# Side-chain swaps in a minibinder against a bacterial TIGR02647 family protein

The target, a bacterial TIGR02647 family protein: MAFTPELIDELELLALFNLNNTQEGLKVHHTADGKAVAAARRLHDKGLIDQPDGGYLTSLGLDAAEQAQGLLTILKG

The starting binder, 73 residues in three helices: SLEEEMRDIKRKYTRLANIFSILEGGAERREEIFREYMKEYAAMSLEELKAYVKELEEIIDYILGKKDKNQNN

Computed backbone of the complex, before any changes:
Amino acid sequence: MAFTPELIDELELLALFNLNNTQEGLKVHHTADGKAVAAARRLHDKGLIDQPDGGYLTSLGLDAAEQAQGLLTILKG
Amino acid sequence: SLEEEMRDIKRKYTRLANIFSILEGGAERREEIFREYMKEYAAMSLEELKAYVKELEEIIDYILGKKDKNQNN
């Protein structure tokens, strides 16, 4: 398994969600970096977020975000 | 100790395999892809696993540094 640029962009977005307040959600504005816009679309296509530009994590999205942010925490400390 | 190192490597690899399987396969294929990654794990030598996990940790450290800089700016 390897980090592709697309996967890295997706991980960066997953890391931005507030797992302590999942009702906060996330919004990727249409004027944002094109990589971020495309990554949000891919997460939505995969069923991880409920809107093509962000919104709320689905059950699968929450699982992925928790694992990603948990890994970042383990490495930091 | 070698045992502690192997446990740490397995823990990190397994979490990465879970993340990658979800991102590559979604709900439908995550279990299939996860099993393929754990099969690859079982076929790797200790030295291959060490190098692989170190490379992945360096990439994640880069992502963390980029995230922290953006939040501080």

The site is largely hydrophobic. It combines the target's N-terminal Met1 and Phe3 with helical surfaces bearing Leu7, Ile8, Leu11, Leu71, Leu72 and Leu75, and includes the acidic Glu12 and Asp63. The binder engages it mainly through helices 1 and 3.

All structures and outcomes here come from computational prediction, with no assay behind them. Each mutant is built on and compared with the incumbent, the best design so far.

## Leucine in place of Ile59

Binder Ile59, on helix 3, rests against target Phe3 and Ile8. With leucine, predicted affinity is essentially unchanged, and the starting design stays. Leucine keeps the Phe3 contact and loses Ile8, so this modest change of aliphatic shape seems tolerable.

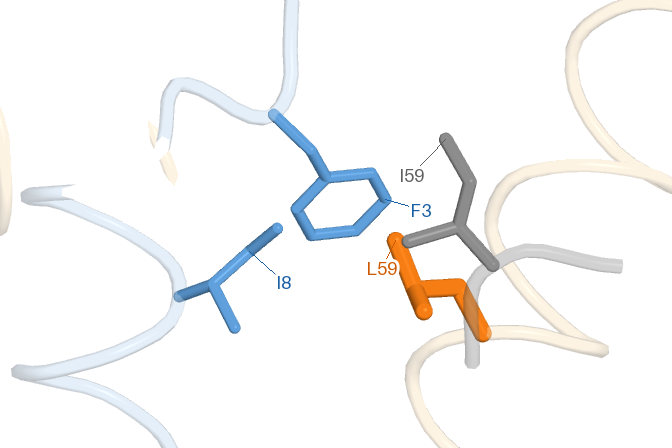
Leucine (orange, new) in place of Ile59 (gray, old), with target Phe3 and Ile8 in blue. Each close-up shows one of several predicted models, with close polar atoms joined by dashes; the discussion ignores those that don't recur across predictions.

## Tryptophan in place of Arg15, tyrosine in place of Leu16

On helix 1, binder Arg15 lies along target Gly70, Leu71 and Ile74, while its neighbor Leu16 meets target Met1 and Leu71. The pair is predicted to impair binding. No reliable pose emerges, so crowding by two larger rings is only a guess.

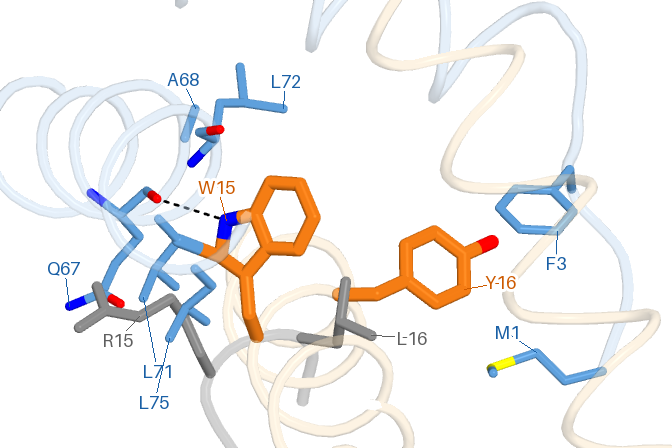
Tryptophan and tyrosine in place of Arg15 and Leu16, with target residues including Met1, Gln67 and Leu71.

## Tryptophan in place of Ala17, glutamate in place of Leu23

Also on helix 1, Ala17 touches target Met1. Binder Leu23 contacts target Leu7 and Leu11, and its backbone hydrogen-bonds to target Lys46. Predicted affinity is far lower, and the mutant cannot be placed with confidence. Either added bulk or a charge among leucines could be responsible.

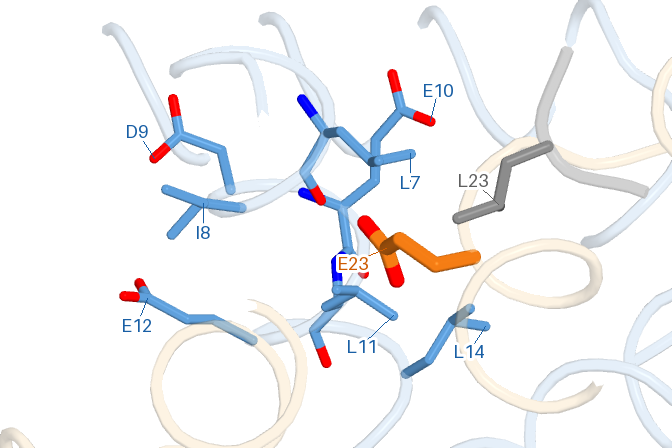
Glutamate in place of Leu23, overlaid on the incumbent's pose, with target residues including Leu7, Glu10 and Leu11.

## Leucine in place of Phe20, alanine in place of Ile60

Binder Phe20, on helix 1, covers target Met1, Ala2, Phe3 and Leu7. Binder Ile60, on helix 3, meets target Leu71, Leu72 and Leu75. The modelled interface improves greatly, and this mutant becomes the incumbent.

The new leucine retains only target Leu7, and the alanine only Leu75. Elsewhere, binder Ile19 gains target Leu11, and binder Tyr52 and Glu55 reach target Phe3, although binder Ala17 and Leu23 lose contacts. Smaller side chains may let the helices settle more comfortably, but neither swap can be credited alone.

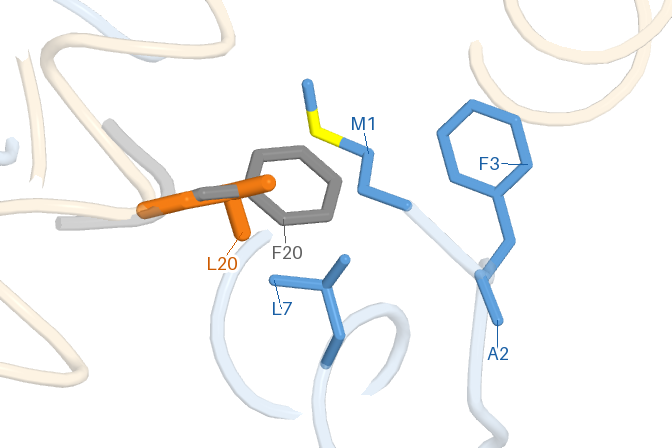
Leucine in place of Phe20, with target Met1, Ala2, Phe3 and Leu7.

## Glutamate in place of Lys12, lysine in place of Glu40

Binder Lys12, on helix 1, leans on target Ile74 and Leu75, whereas Glu40 on helix 2 has no lasting partner. Reversing both charges is predicted to destabilize the complex severely.

The glutamate keeps both contacts and the lysine grazes target Met1. Binder Leu16 loses target Leu71, and binder Ile19 loses target Leu11, suggesting that helix 1 sits less well.

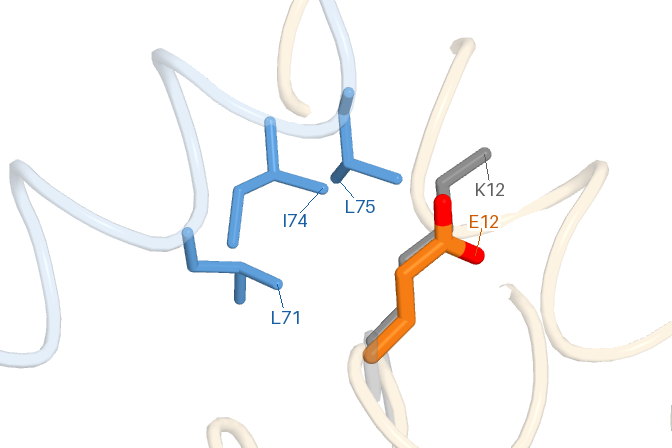
Glutamate in place of Lys12, with target Leu71, Ile74 and Leu75.

## Alanine in place of Arg15, valine in place of Ile63

In the incumbent, Arg15 hydrogen-bonds to target Gln67 and lies across Gly70, Leu71 and Ile74. Binder Ile63, on helix 3, contacts target Ile8, Leu11, Glu12 and Leu72. Predicted affinity decreases. Alanine reaches only target Leu71, and valine gives up Ile8 and Leu11, so either loss could matter.

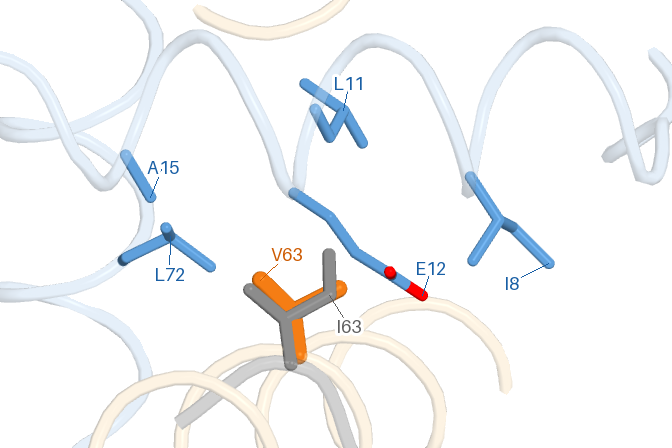
Valine in place of Ile63, with target Ile8, Leu11, Glu12, Ala15 and Leu72.

## Alanine in place of Arg15

This mutant changes only the arginine, the partner of target Gln67, Gly70, Leu71 and Ile74. Predicted affinity is again lower than the incumbent's. Only the Leu71 contact survives, which suggests that arginine's reach and hydrogen bonding are useful. Whether the preceding valine carries its own cost remains open.

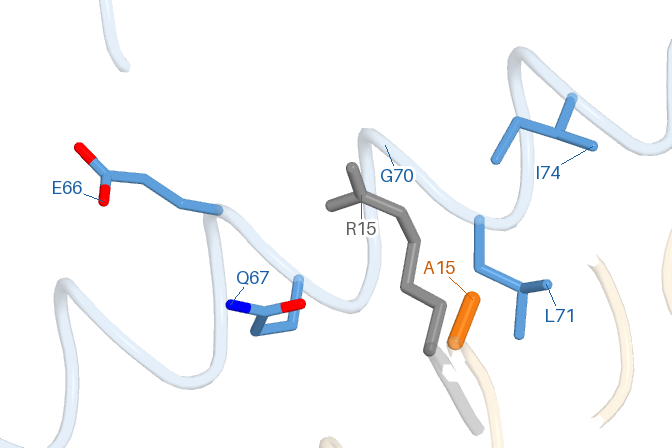
Alanine in place of Arg15, with target Glu66, Gln67, Gly70, Leu71 and Ile74.

## Arginine in place of Ile59

The incumbent's Ile59 still sits against target Phe3 and Ile8. With arginine, the modelled interface deteriorates sharply. Both contacts persist, so the likely penalty is a charged group shedding water beside hydrophobic partners.

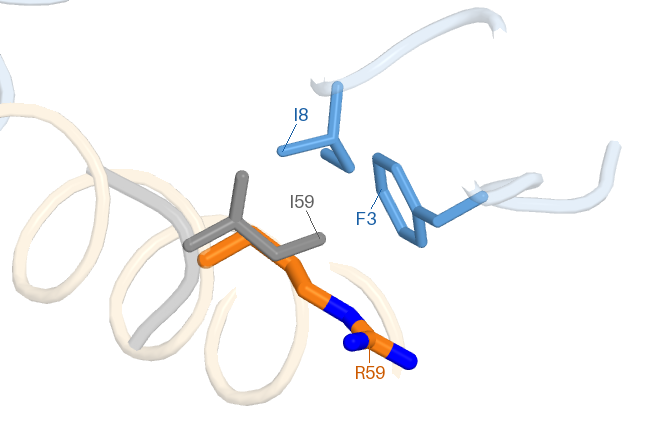
Arginine in place of Ile59, with target Phe3 and Ile8.

## Valine in place of Leu23, glutamine in place of Glu40

Binder Leu23 now only brushes target Leu7, Glu10, Leu43, Lys46 and Leu48, and binder Glu40 makes no consistent contact. Predicted affinity decreases steeply. Valine skims the same residues except Leu43, and glutamine finds no partner. These small differences do not explain so large a drop.

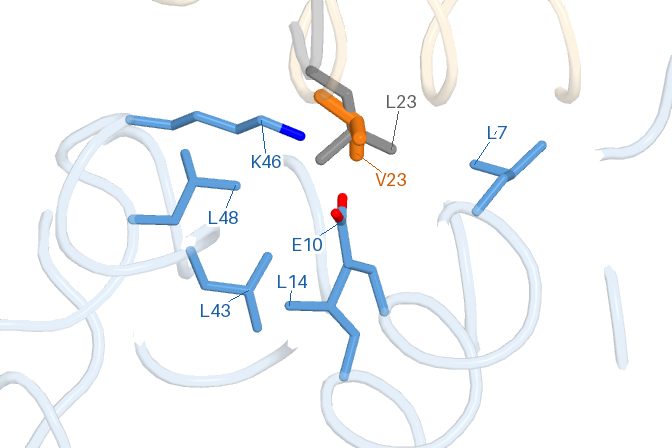
Valine in place of Leu23, with target residues including Leu7, Leu43, Lys46 and Leu48.

## Phenylalanine in place of Lys67

Binder Lys67, on helix 3, donates a hydrogen bond to the backbone of target Ala15. Predicted affinity holds about level, and the swap is not kept. The ring lies against target Glu12, Ala15 and Leu16, perhaps offsetting the lost bond with packing.

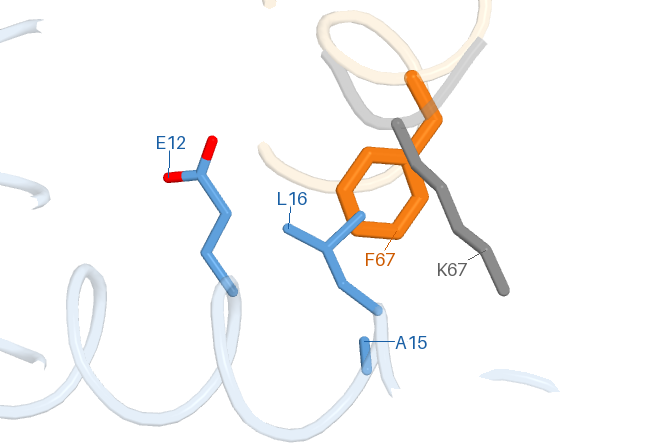
Phenylalanine in place of Lys67, with target Glu12, Ala15 and Leu16.

## Alanine in place of Leu16

Binder Leu16 contacts target Phe3 and Leu71 in the incumbent. The swap is predicted to stabilize the complex, making this the new incumbent.

Alanine itself hardly reaches the target, but binder Ala17 gains target Met1, and binder Ile19 and Leu20 gain target Phe3. A few other contacts disappear, including binder Arg15's with target Ile74. Removing bulk probably lets the neighbors fit better around the target's N-terminus, consistent with the earlier decline of the pair containing tyrosine here.

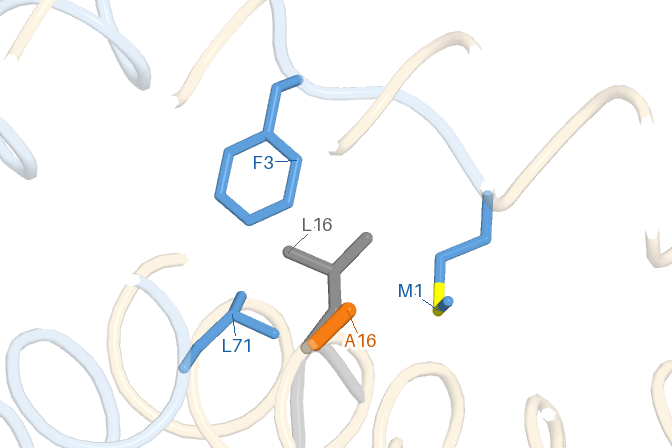
Alanine in place of binder Leu16, with target Met1, Phe3 and Leu71.

## Histidine in place of Lys12, glutamate in place of Ala60

Binder Lys12 meets target Ile74 and Leu75, and binder Ala60 also touches Leu75. Predicted affinity is much lower. Histidine makes only glancing contacts, while glutamate presses against target Leu71, Leu72 and Leu75. Burying a carboxylate among leucines is plausibly costly, though losing the lysine may contribute too.

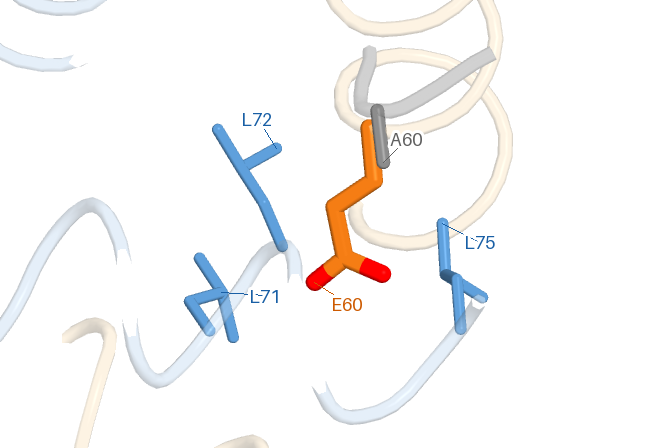
Glutamate in place of Ala60, with target Leu71, Leu72 and Leu75.

## Leucine in place of Ala17, glutamine in place of Arg30

Binder Ala17 touches target Met1. From helix 2, binder Arg30 rests on target Leu60 and forms a salt bridge with Asp63. Together the swaps are predicted to impair binding severely.

Glutamine loses both interactions. Leucine still meets target Met1, but binder Tyr52 no longer hydrogen-bonds to that residue's backbone. The missing salt bridge and crowding at the N-terminus are both candidate causes.

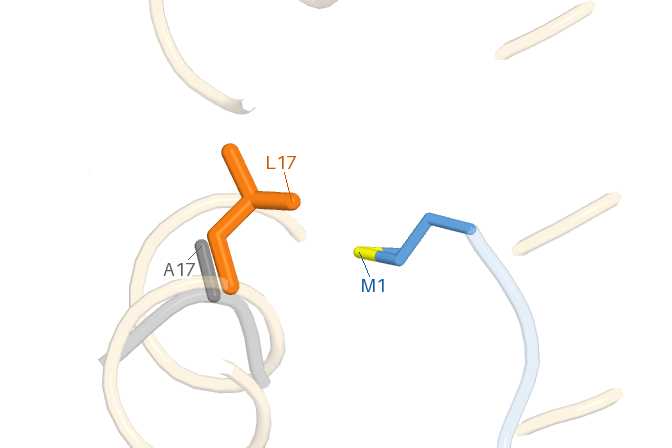
Leucine in place of Ala17, with target Met1.

## Alanine in place of Arg30, valine in place of Leu56

Binder Arg30 engages target Leu60 and Asp63, while Leu56 on helix 3 spans target Phe3 and Leu75. The modelled interface deteriorates greatly. Alanine makes no stable contact, valine keeps only Phe3, and binder Tyr52 again loses its hydrogen bond. Two large drops now implicate Arg30, although neither isolates it.

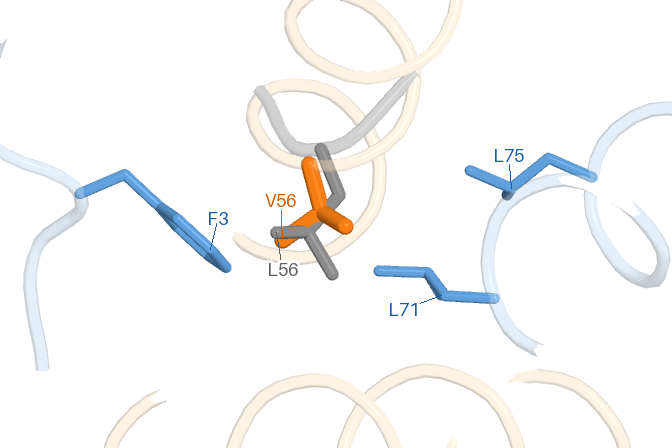
Valine in place of Leu56, with target Phe3, Leu71 and Leu75.

## Tryptophan in place of Ile59

Binder Ile59 has target Phe3 and Ile8 as its partners. Predicted affinity decreases with tryptophan, even though the ring keeps both and adds target Leu11 and Leu71. Taken with leucine and arginine, this suggests that a medium aliphatic side chain fits best, and that extra contacts need not mean a better fit.

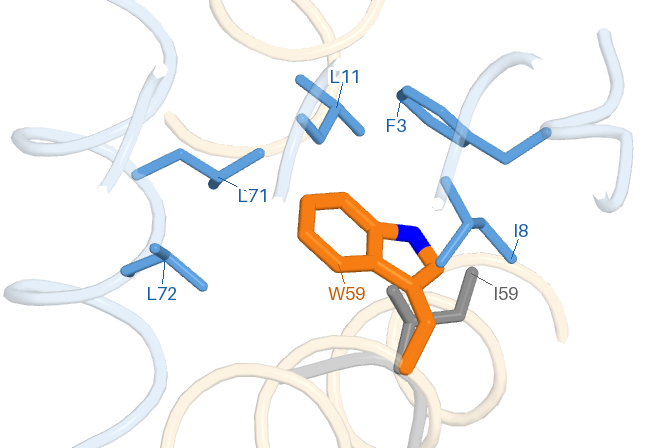
Tryptophan in place of Ile59, with target Phe3, Ile8, Leu11, Leu71 and Leu72.

## Glycine in place of Asn18

On helix 1, binder Asn18 lies against target Gln67. Predicted affinity barely moves, and the incumbent stands. Glycine scarcely reaches Gln67, and binder Arg15 loses its hydrogen bond there along with its contact to target Gly70. That bond may therefore be a dispensable part of what the arginine offers.

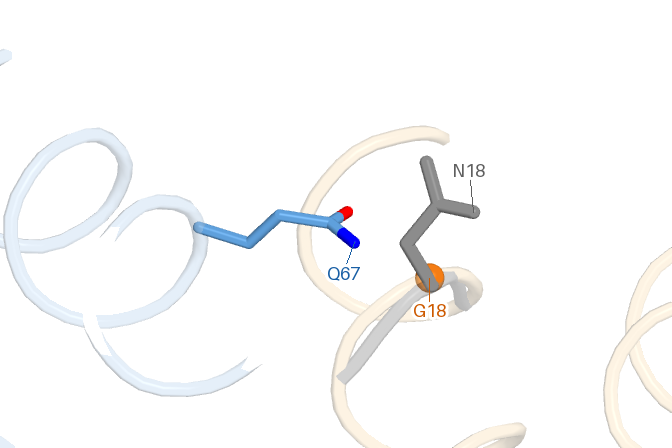
Glycine in place of Asn18, with target Gln67.

## Isoleucine in place of Arg11

Binder Arg11, on helix 1, contacts target Ile74. The modelled interface is about as good as before, so the swap is left behind. Isoleucine only grazes Ile74, suggesting that this contact contributes little.

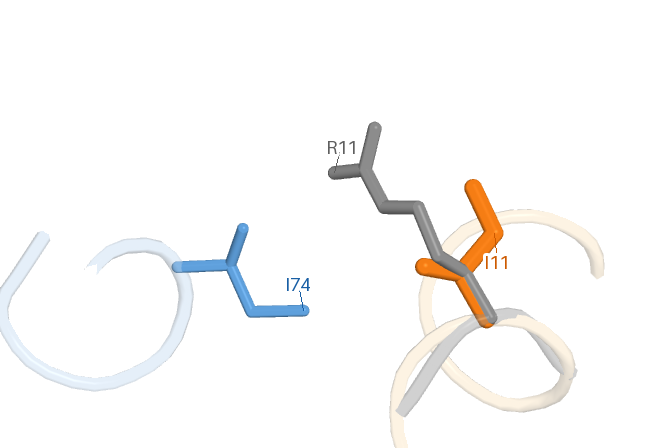
Isoleucine in place of Arg11, with target Ile74.

## Glutamate in place of Met6

Binder Met6, early in helix 1, has no persistent contact with the target. Predicted affinity is effectively the same, and the incumbent remains. Glutamate also stays clear of the target, which probably explains the tolerance.

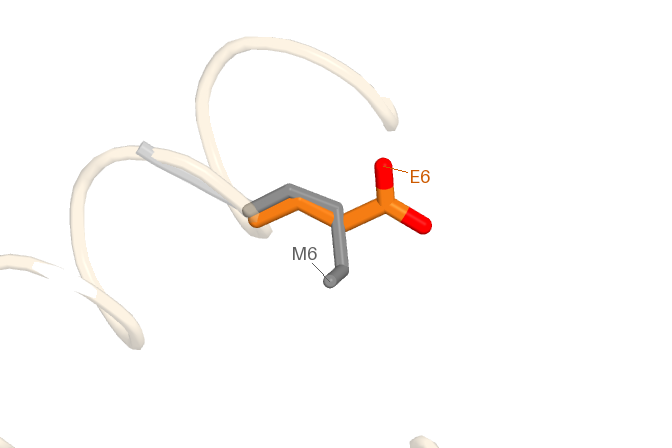
Glutamate in place of Met6, with no target residue near enough to draw.

## The resulting design and what the target wants

The best design carries alanine in place of Leu16, leucine in place of Phe20 and alanine in place of Ile60. Its interface is confidently modelled, and its predicted affinity is far higher than the starting design's.

Its sequence: SLEEEMRDIKRKYTRAANILSILEGGAERREEIFREYMKEYAAMSLEELKAYVKELEEIADYILGKKDKNQNN

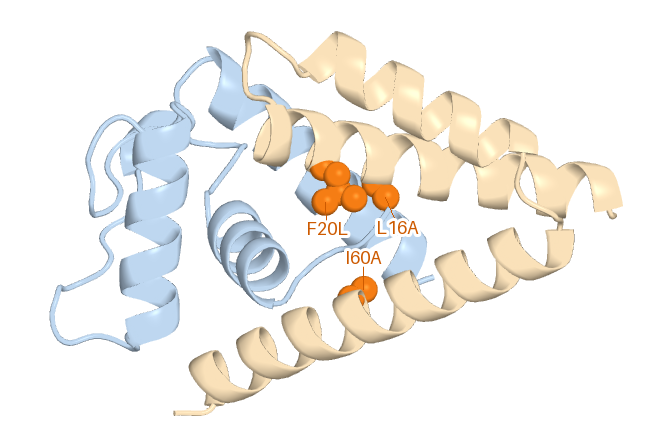
The final complex, with the target pale blue, the binder pale orange and the swapped side chains at 16, 20 and 60 as orange spheres.

The predictions favor a hydrophobic face without excess bulk. Binder Ile19, Leu20, Ile22, Leu23, Leu56, Ile59 and Ile63 supply the aliphatic packing, though Ile19 and Ile22 are never varied. Alanine is favored at 16, and leucine at 20 with alanine at 60 is favored as a pair.

Around that face, the predictions favor keeping the long Arg15 and, on evidence from paired swaps, Lys12, a small residue at 17 and Arg30 opposite target Asp63. Binder Tyr52 hydrogen-bonds to target Met1 and binder Lys66 pairs with target Glu12, but neither is tested directly. Binder positions 6, 11, 18 and 67 tolerate the swaps tried.

The modelled results argue against arginine or tryptophan at 59 and, less directly, against glutamate at 23 or 60 and large rings at 15 to 17.